Mutations in a minibinder against a Desulfatibacillum OB-fold protein

The target was a nucleic acid binding OB-fold protein (tRNA/helicase-type) from Desulfatibacillum.

Target sequence: MEPEVWEKGCMESDRIRWCEDGRYVKACGRVIIIHTPPTKSGKRVMFITLEDARGLFDVTVFENVSKRCAKIVLSQTVLVVEGVVNRFGLRGVSILARNIRASRRAND

Starting binder sequence: QETIILDFDSAESHERFERIRVGLRRLVRDLRRTLSAEETRRRALEFIAEQAGDMSERVRRALRVLMEIFLRRYQ

Modelled complex:
Amino acid sequence: MEPEVWEKGCMESDRIRWCEDGRYVKACGRVIIIHTPPTKSGKRVMFITLEDARGLFDVTVFENVSKRCAKIVLSQTVLVVEGVVNRFGLRGVSILARNIRASRRAND
Amino acid sequence: QETIILDFDSAESHERFERIRVGLRRLVRDLRRTLSAEETRRRALEFIAEQAGDMSERVRRALRVLMEIFLRRYQ
């Protein structure tokens, strides 16, 4: 029996939280919350909170990426996110998404 | 569990939500050290009512979903 593998090479959320700023990572998780507040620049930014086996991780999606992936994000339960770790403030961590796609983890 | 979509009208309301989320996680983590899951849930629901009572129902629902996730994590 082949073990269920969400996506090869994904880093778990409890490791992502401690990655240095600028580290390129791949993460997979179930979408819990999506919100699109305005930023100080006036552009809307999509924020996604996802859950994996270790906890929650946050993803920030700027307009250029969200134009390509909004339908996937709004329609799919599990996403694979590739991007760069952004550390902000004292303890804030988010993945700045470069690409988002649906996970093929349908049987898990 | 369905995805919850929140539509904040300002950066300030979004920042407030994130502050409450951080406080909720810390509350659940700390209380689970000494309290049952049931007692911790009750206290967390009181926290949500106090901190987010004037926010939208979708925001409070999102916080309740997060509470349940935190309860699973800190058991």

All structures were computed, and every effect on binding is a prediction drawn from them, not a measurement.

The first candidate had proline in place of Thr3 and isoleucine in place of Leu6. Thr3, in a loop, touched target Val31 and Ile34 and hydrogen-bonded to the Val31 backbone; Leu6, in the binder's strand, lay against target Ile33 and paired its backbone with Ile34. The combination was predicted to be beneficial and became the reference, the design on which further candidates were built and judged. Pro3 kept the nonpolar contacts without the hydrogen bond, while Ile6 kept the pairing but left Ile33, and binder Ile5 settled against Ile34. Proline's rigidity or isoleucine's preference for strands may have steadied this segment.

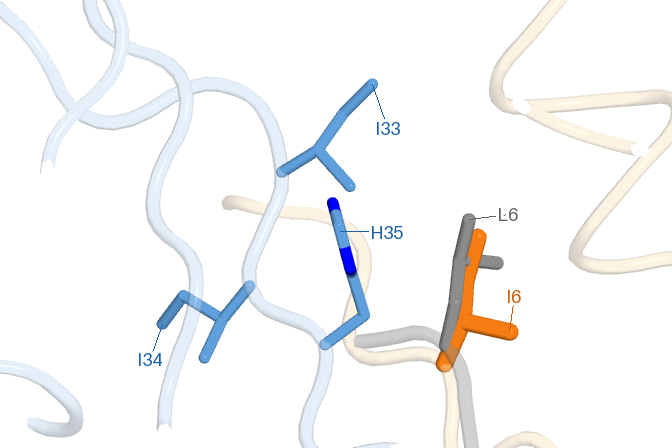
Isoleucine (orange) in place of Leu6 (gray), with target Ile33, Ile34 and His35 (blue). Dashes in these pictures mark polar contacts in a single prediction; some don't hold up in repeat predictions, and the text doesn't count them.

The second candidate put glutamine in place of Ala62, which rested on target Ile33 from the third helix. This was predicted to be strongly deleterious. No reliable binding mode emerged, possibly because the space beside Ile33 could not hold a longer, polar side chain.

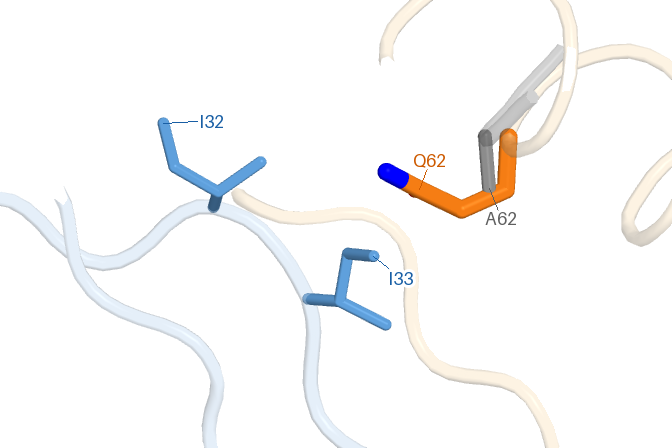
Glutamine in place of Ala62, with target Ile32 and Ile33.

Alanine in place of Arg58, a third-helix residue without lasting target contact, was predicted to be neutral and was not retained. The alanine also stayed clear of the target, which probably explained the tolerance. Elsewhere, binder Ile6 met target Ile33 and binder Ile5 left target Ile34.

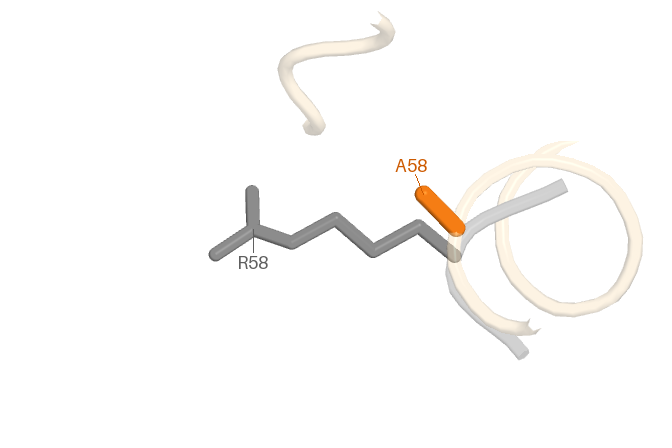
Alanine in place of Arg58, with no target residue near enough to show.

The fourth candidate combined glutamate in place of Ile6, whose backbone paired with target Ile34, and arginine in place of Ala62, which touched target Ile33. The predicted effect was strongly deleterious, and the binder could not be placed with confidence. Charges beside these nonpolar residues were plausibly costly, though either mutation could have been responsible.

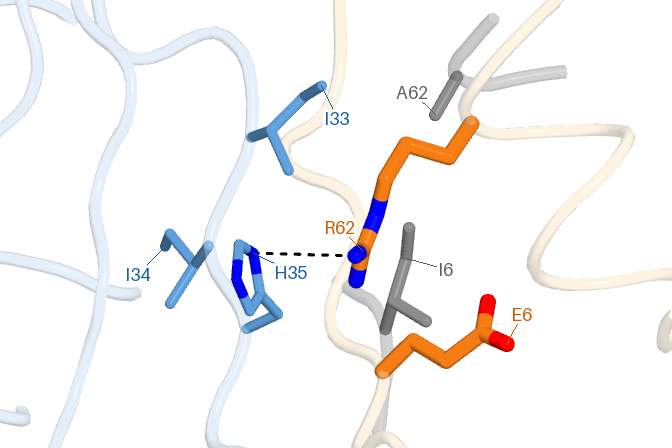
Glutamate in place of Ile6 and arginine in place of Ala62, with target Ile33, Ile34 and His35.

Next came valine in place of Ala11 and histidine in place of Phe17, both in the first helix. Ala11 grazed target Pro38, and Phe17 grazed target Ile33 and His35. The pair was predicted to be deleterious. Val11 still only brushed Pro38, while His17 had no stable partner. Losing the nonpolar ring may have mattered, but the two effects were not separated.

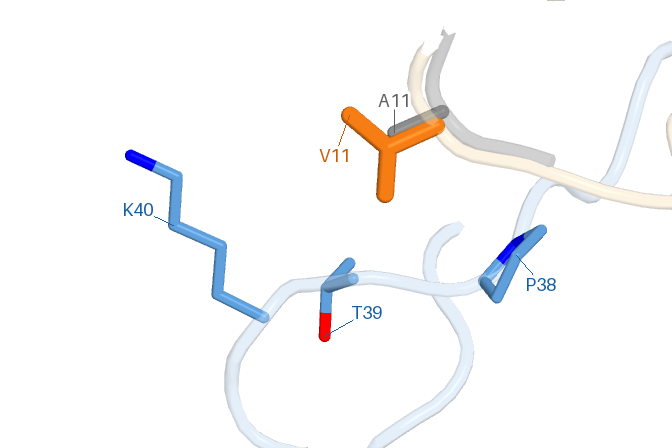
Valine in place of Ala11, with target Pro38, Thr39 and Lys40.

The sixth candidate carried leucine in place of Ile4, whose backbone paired with target Ile32 and Ile34, and methionine in place of Phe17, at the edge of target Ile33 and His35. Together they were predicted to be strongly deleterious. The pairing survived, Met17 brushed only His35, binder Ile6 met Ile33, and binder Arg72 approached the like-charged target Arg30. These modest shifts did not readily explain so large an effect.

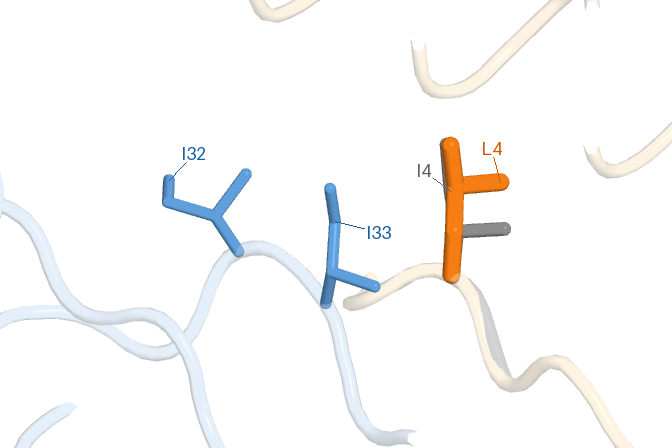
Leucine in place of Ile4, with target Ile32 and Ile33.

Histidine in place of Ile6 was then tried with asparagine in place of Ile69. Ile6 paired with target Ile34, and Ile69, in the third helix, lay against target Ile32, Glu51 and Leu56. This candidate was predicted to be strongly deleterious and yielded no dependable model of the complex. Either polar replacement could have disrupted hydrophobic packing.

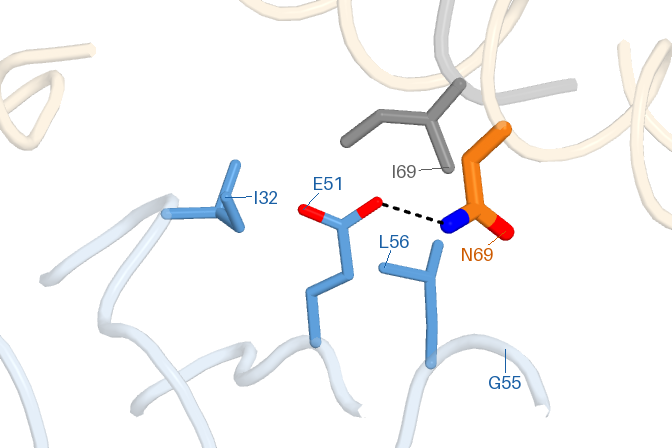
Asparagine in place of Ile69, with target Ile32, Glu51, Gly55 and Leu56.

The eighth candidate had glutamine in place of Pro3, which touched target Val31 and Ile34, and methionine in place of Arg72, which formed a salt bridge with target Glu51. A strongly deleterious effect was predicted. Gln3 kept only the Val31 contact, and Met72 made no lasting one. The lost charge pair, the reduced packing or both probably contributed.

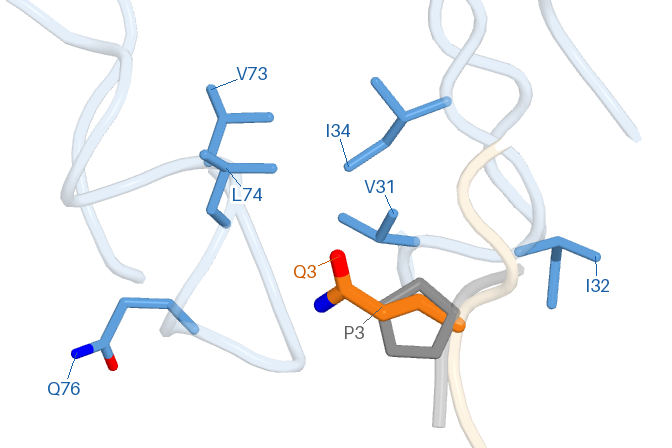
Glutamine in place of Pro3, with target residues including Val31, Ile32 and Ile34.

Valine in place of Ile4, the strand residue paired with target Ile32 and Ile34, was predicted to be neutral, and the reference stood. The backbone hydrogen bonds persisted, presumably because valine, also branched at its beta carbon, suited the strand equally well.

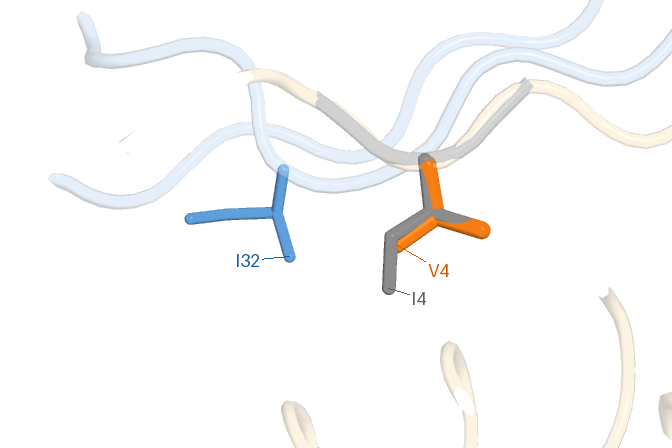
Valine in place of Ile4, with target Ile32.

The tenth candidate put serine in place of Ile6, the backbone partner of target Ile34. The mutation was predicted to be deleterious. Ser6 kept the pairing and hydrogen-bonded to target His35, but binder His14 lost its own bond to that residue. Binder Asp7 gained a salt bridge to target Arg44, binder Phe17 settled on His35, and binder Arg72 neared target Arg30. The added contacts apparently could not repay the loss of a hydrophobic, strand-favoring side chain.

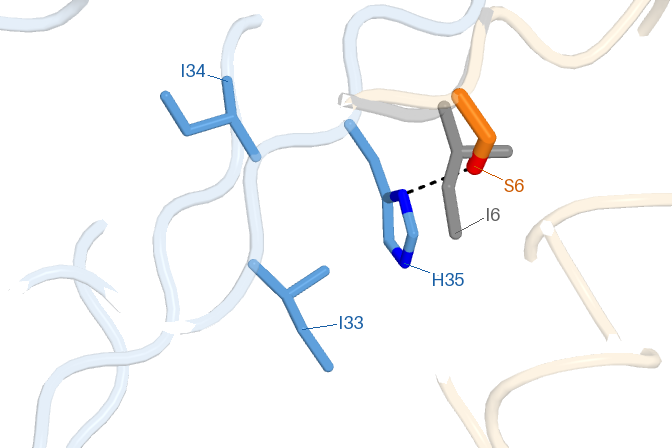
Serine in place of Ile6, with target Ile33, Ile34 and His35.

The next candidate put leucine in place of Phe70, which rested on target Leu56 from the third helix. Predicted to be beneficial, it became the reference. Leu70 still touched Leu56, now joined by binder Leu66. Binder Phe17 settled on target His35, and binder Phe8 exchanged contact with target Pro37 for backbone pairing with Thr36. The smaller side chain may have let the binder seat more closely and extend its strand pairing.

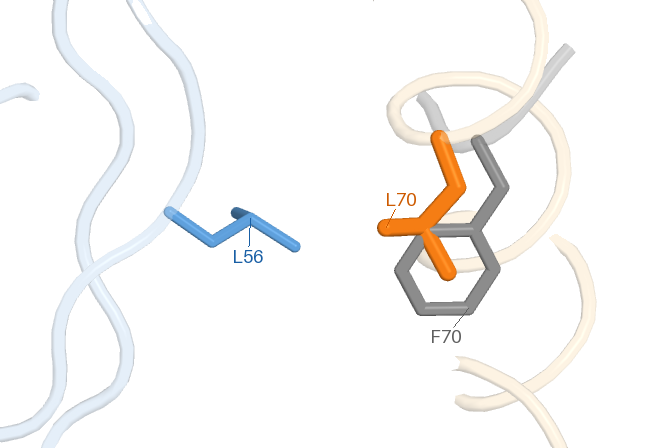
Leucine in place of Phe70, with target Leu56.

Asparagine in place of Asp7, a strand residue hydrogen-bonded to target Thr36, was predicted to be neutral and was not kept. Asn7 preserved the bond, and binder Glu18 gained one to target His35. The negative charge therefore seemed dispensable.

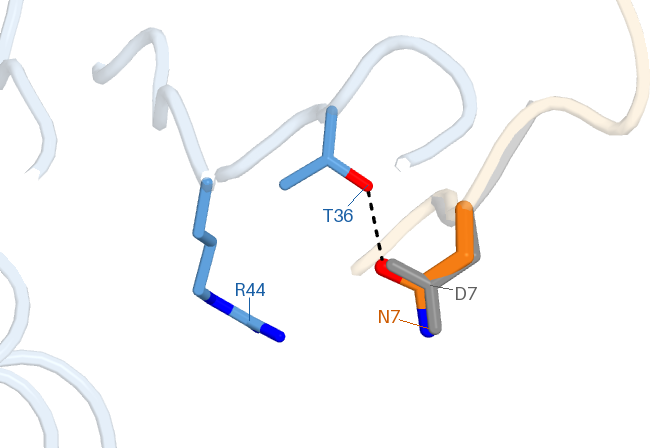
Asparagine in place of Asp7, with target Thr36 and Arg44.

The thirteenth candidate joined valine in place of Ile4, paired with target Ile32 and Ile34, to lysine in place of Asp9, a loop residue grazing target Pro38. The predicted effect was neutral, and neither mutation was adopted. Both positions kept their contacts, suggesting that the charge reversal was too peripheral to matter. Binder Pro3 and Glu18 gained contacts with target Ile32 and His35, respectively, while binder Leu66 left target Ile33.

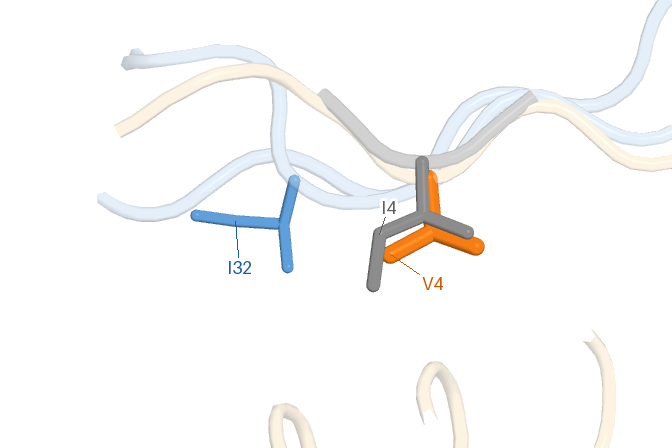
Valine in place of Ile4, with target Ile32.

Asparagine in place of Asp7, the partner of target Thr36, returned alongside phenylalanine in place of Tyr74, which had no lasting target contact. This pair was also predicted to be neutral, leaving the reference unchanged. Asn7 held the hydrogen bond and Phe74 remained unengaged, so the tyrosine hydroxyl appeared to add little.

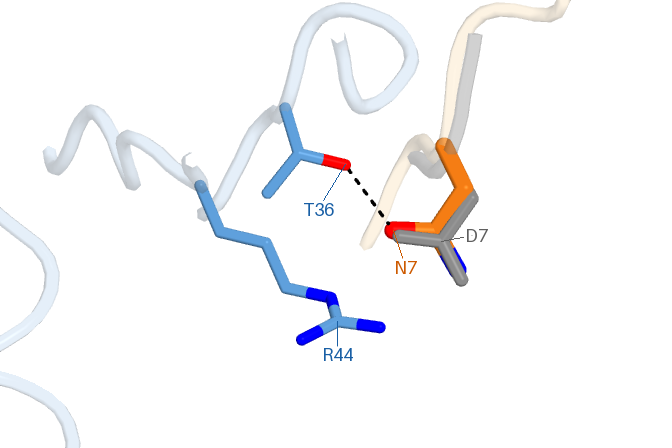
Asparagine in place of Asp7, with target Thr36 and Arg44.

The fifteenth candidate had leucine in place of Phe17, which now lay against target His35. It was predicted to be strongly deleterious. Leu17 failed to engage the target, and binder Phe8 lost its backbone pairing with target Thr36. The broad phenyl ring probably both covered His35 and supported the nearby strand, consistent with the earlier histidine and methionine candidates.

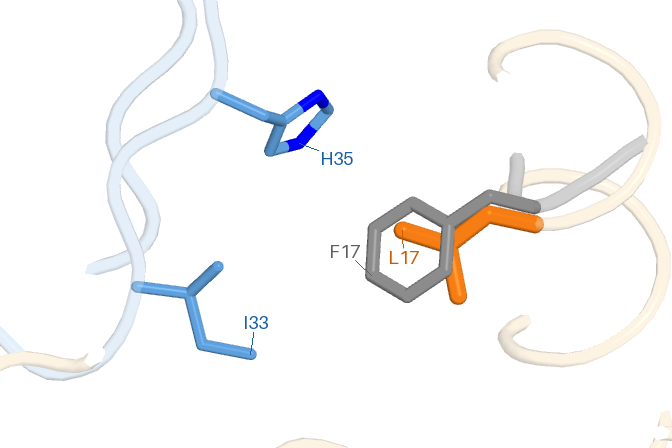
Leucine in place of Phe17, with target Ile33 and His35.

Another candidate carried arginine in place of Gly23, a first-helix residue with no stable target contact, and glutamine in place of Arg73, which hydrogen-bonded to the backbone of target Arg54. The mutations were predicted to be neutral and were set aside. Arg23 found no partner, and Gln73 only skimmed target Arg54, Gly55 and Leu56, suggesting that the lost bond was worth little.

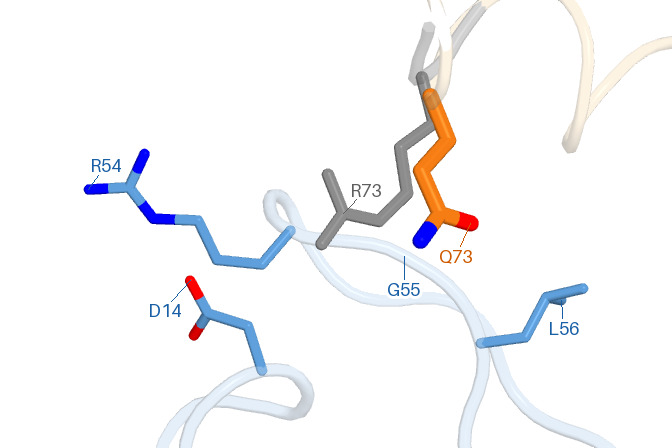
Glutamine in place of Arg73, with target Asp14, Arg54, Gly55 and Leu56.

The best design overall was the eleventh candidate, with proline in place of Thr3, isoleucine in place of Leu6 and leucine in place of Phe70. Relative to the start, this set was predicted to be strongly beneficial.

Final binder sequence: QEPIIIDFDSAESHERFERIRVGLRRLVRDLRRTLSAEETRRRALEFIAEQAGDMSERVRRALRVLMEILLRRYQ

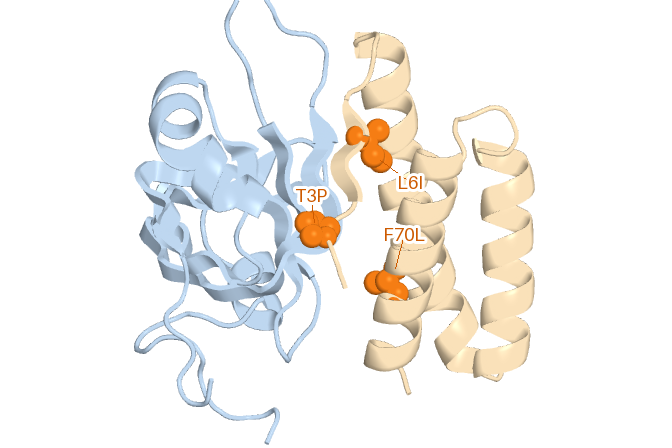
The final complex, with the target pale blue, the binder pale orange and the side chains that differ from the start as orange spheres.

The predictions favored a binder whose residues 4, 6 and 8 paired their backbones with target Ile32, Ile34 and Thr36. Isoleucine or valine served at binder position 4, isoleucine at 6 together with proline at 3, and aspartate or asparagine at 7. In the first helix they favored phenylalanine at 17 against target His35. Binder His14 also bonded to His35, and binder Arg21 to target Thr49 and Asp58, though neither was varied. In the third helix they favored a small alanine at 62 and aliphatic side chains at 66, 69 and 70 over target Ile32, Ile33 and Leu56, with leucine preferred to phenylalanine at 70 and binder Arg72 bridging to target Glu51.

The predictions disfavored a long polar residue at binder position 62, a polar one at 6, and loss of the phenyl ring at 17. Evidence against replacing Ile69 or Arg72 came only from paired mutations, while the changes tried at peripheral positions 9, 23, 58, 73 and 74 made little predicted difference.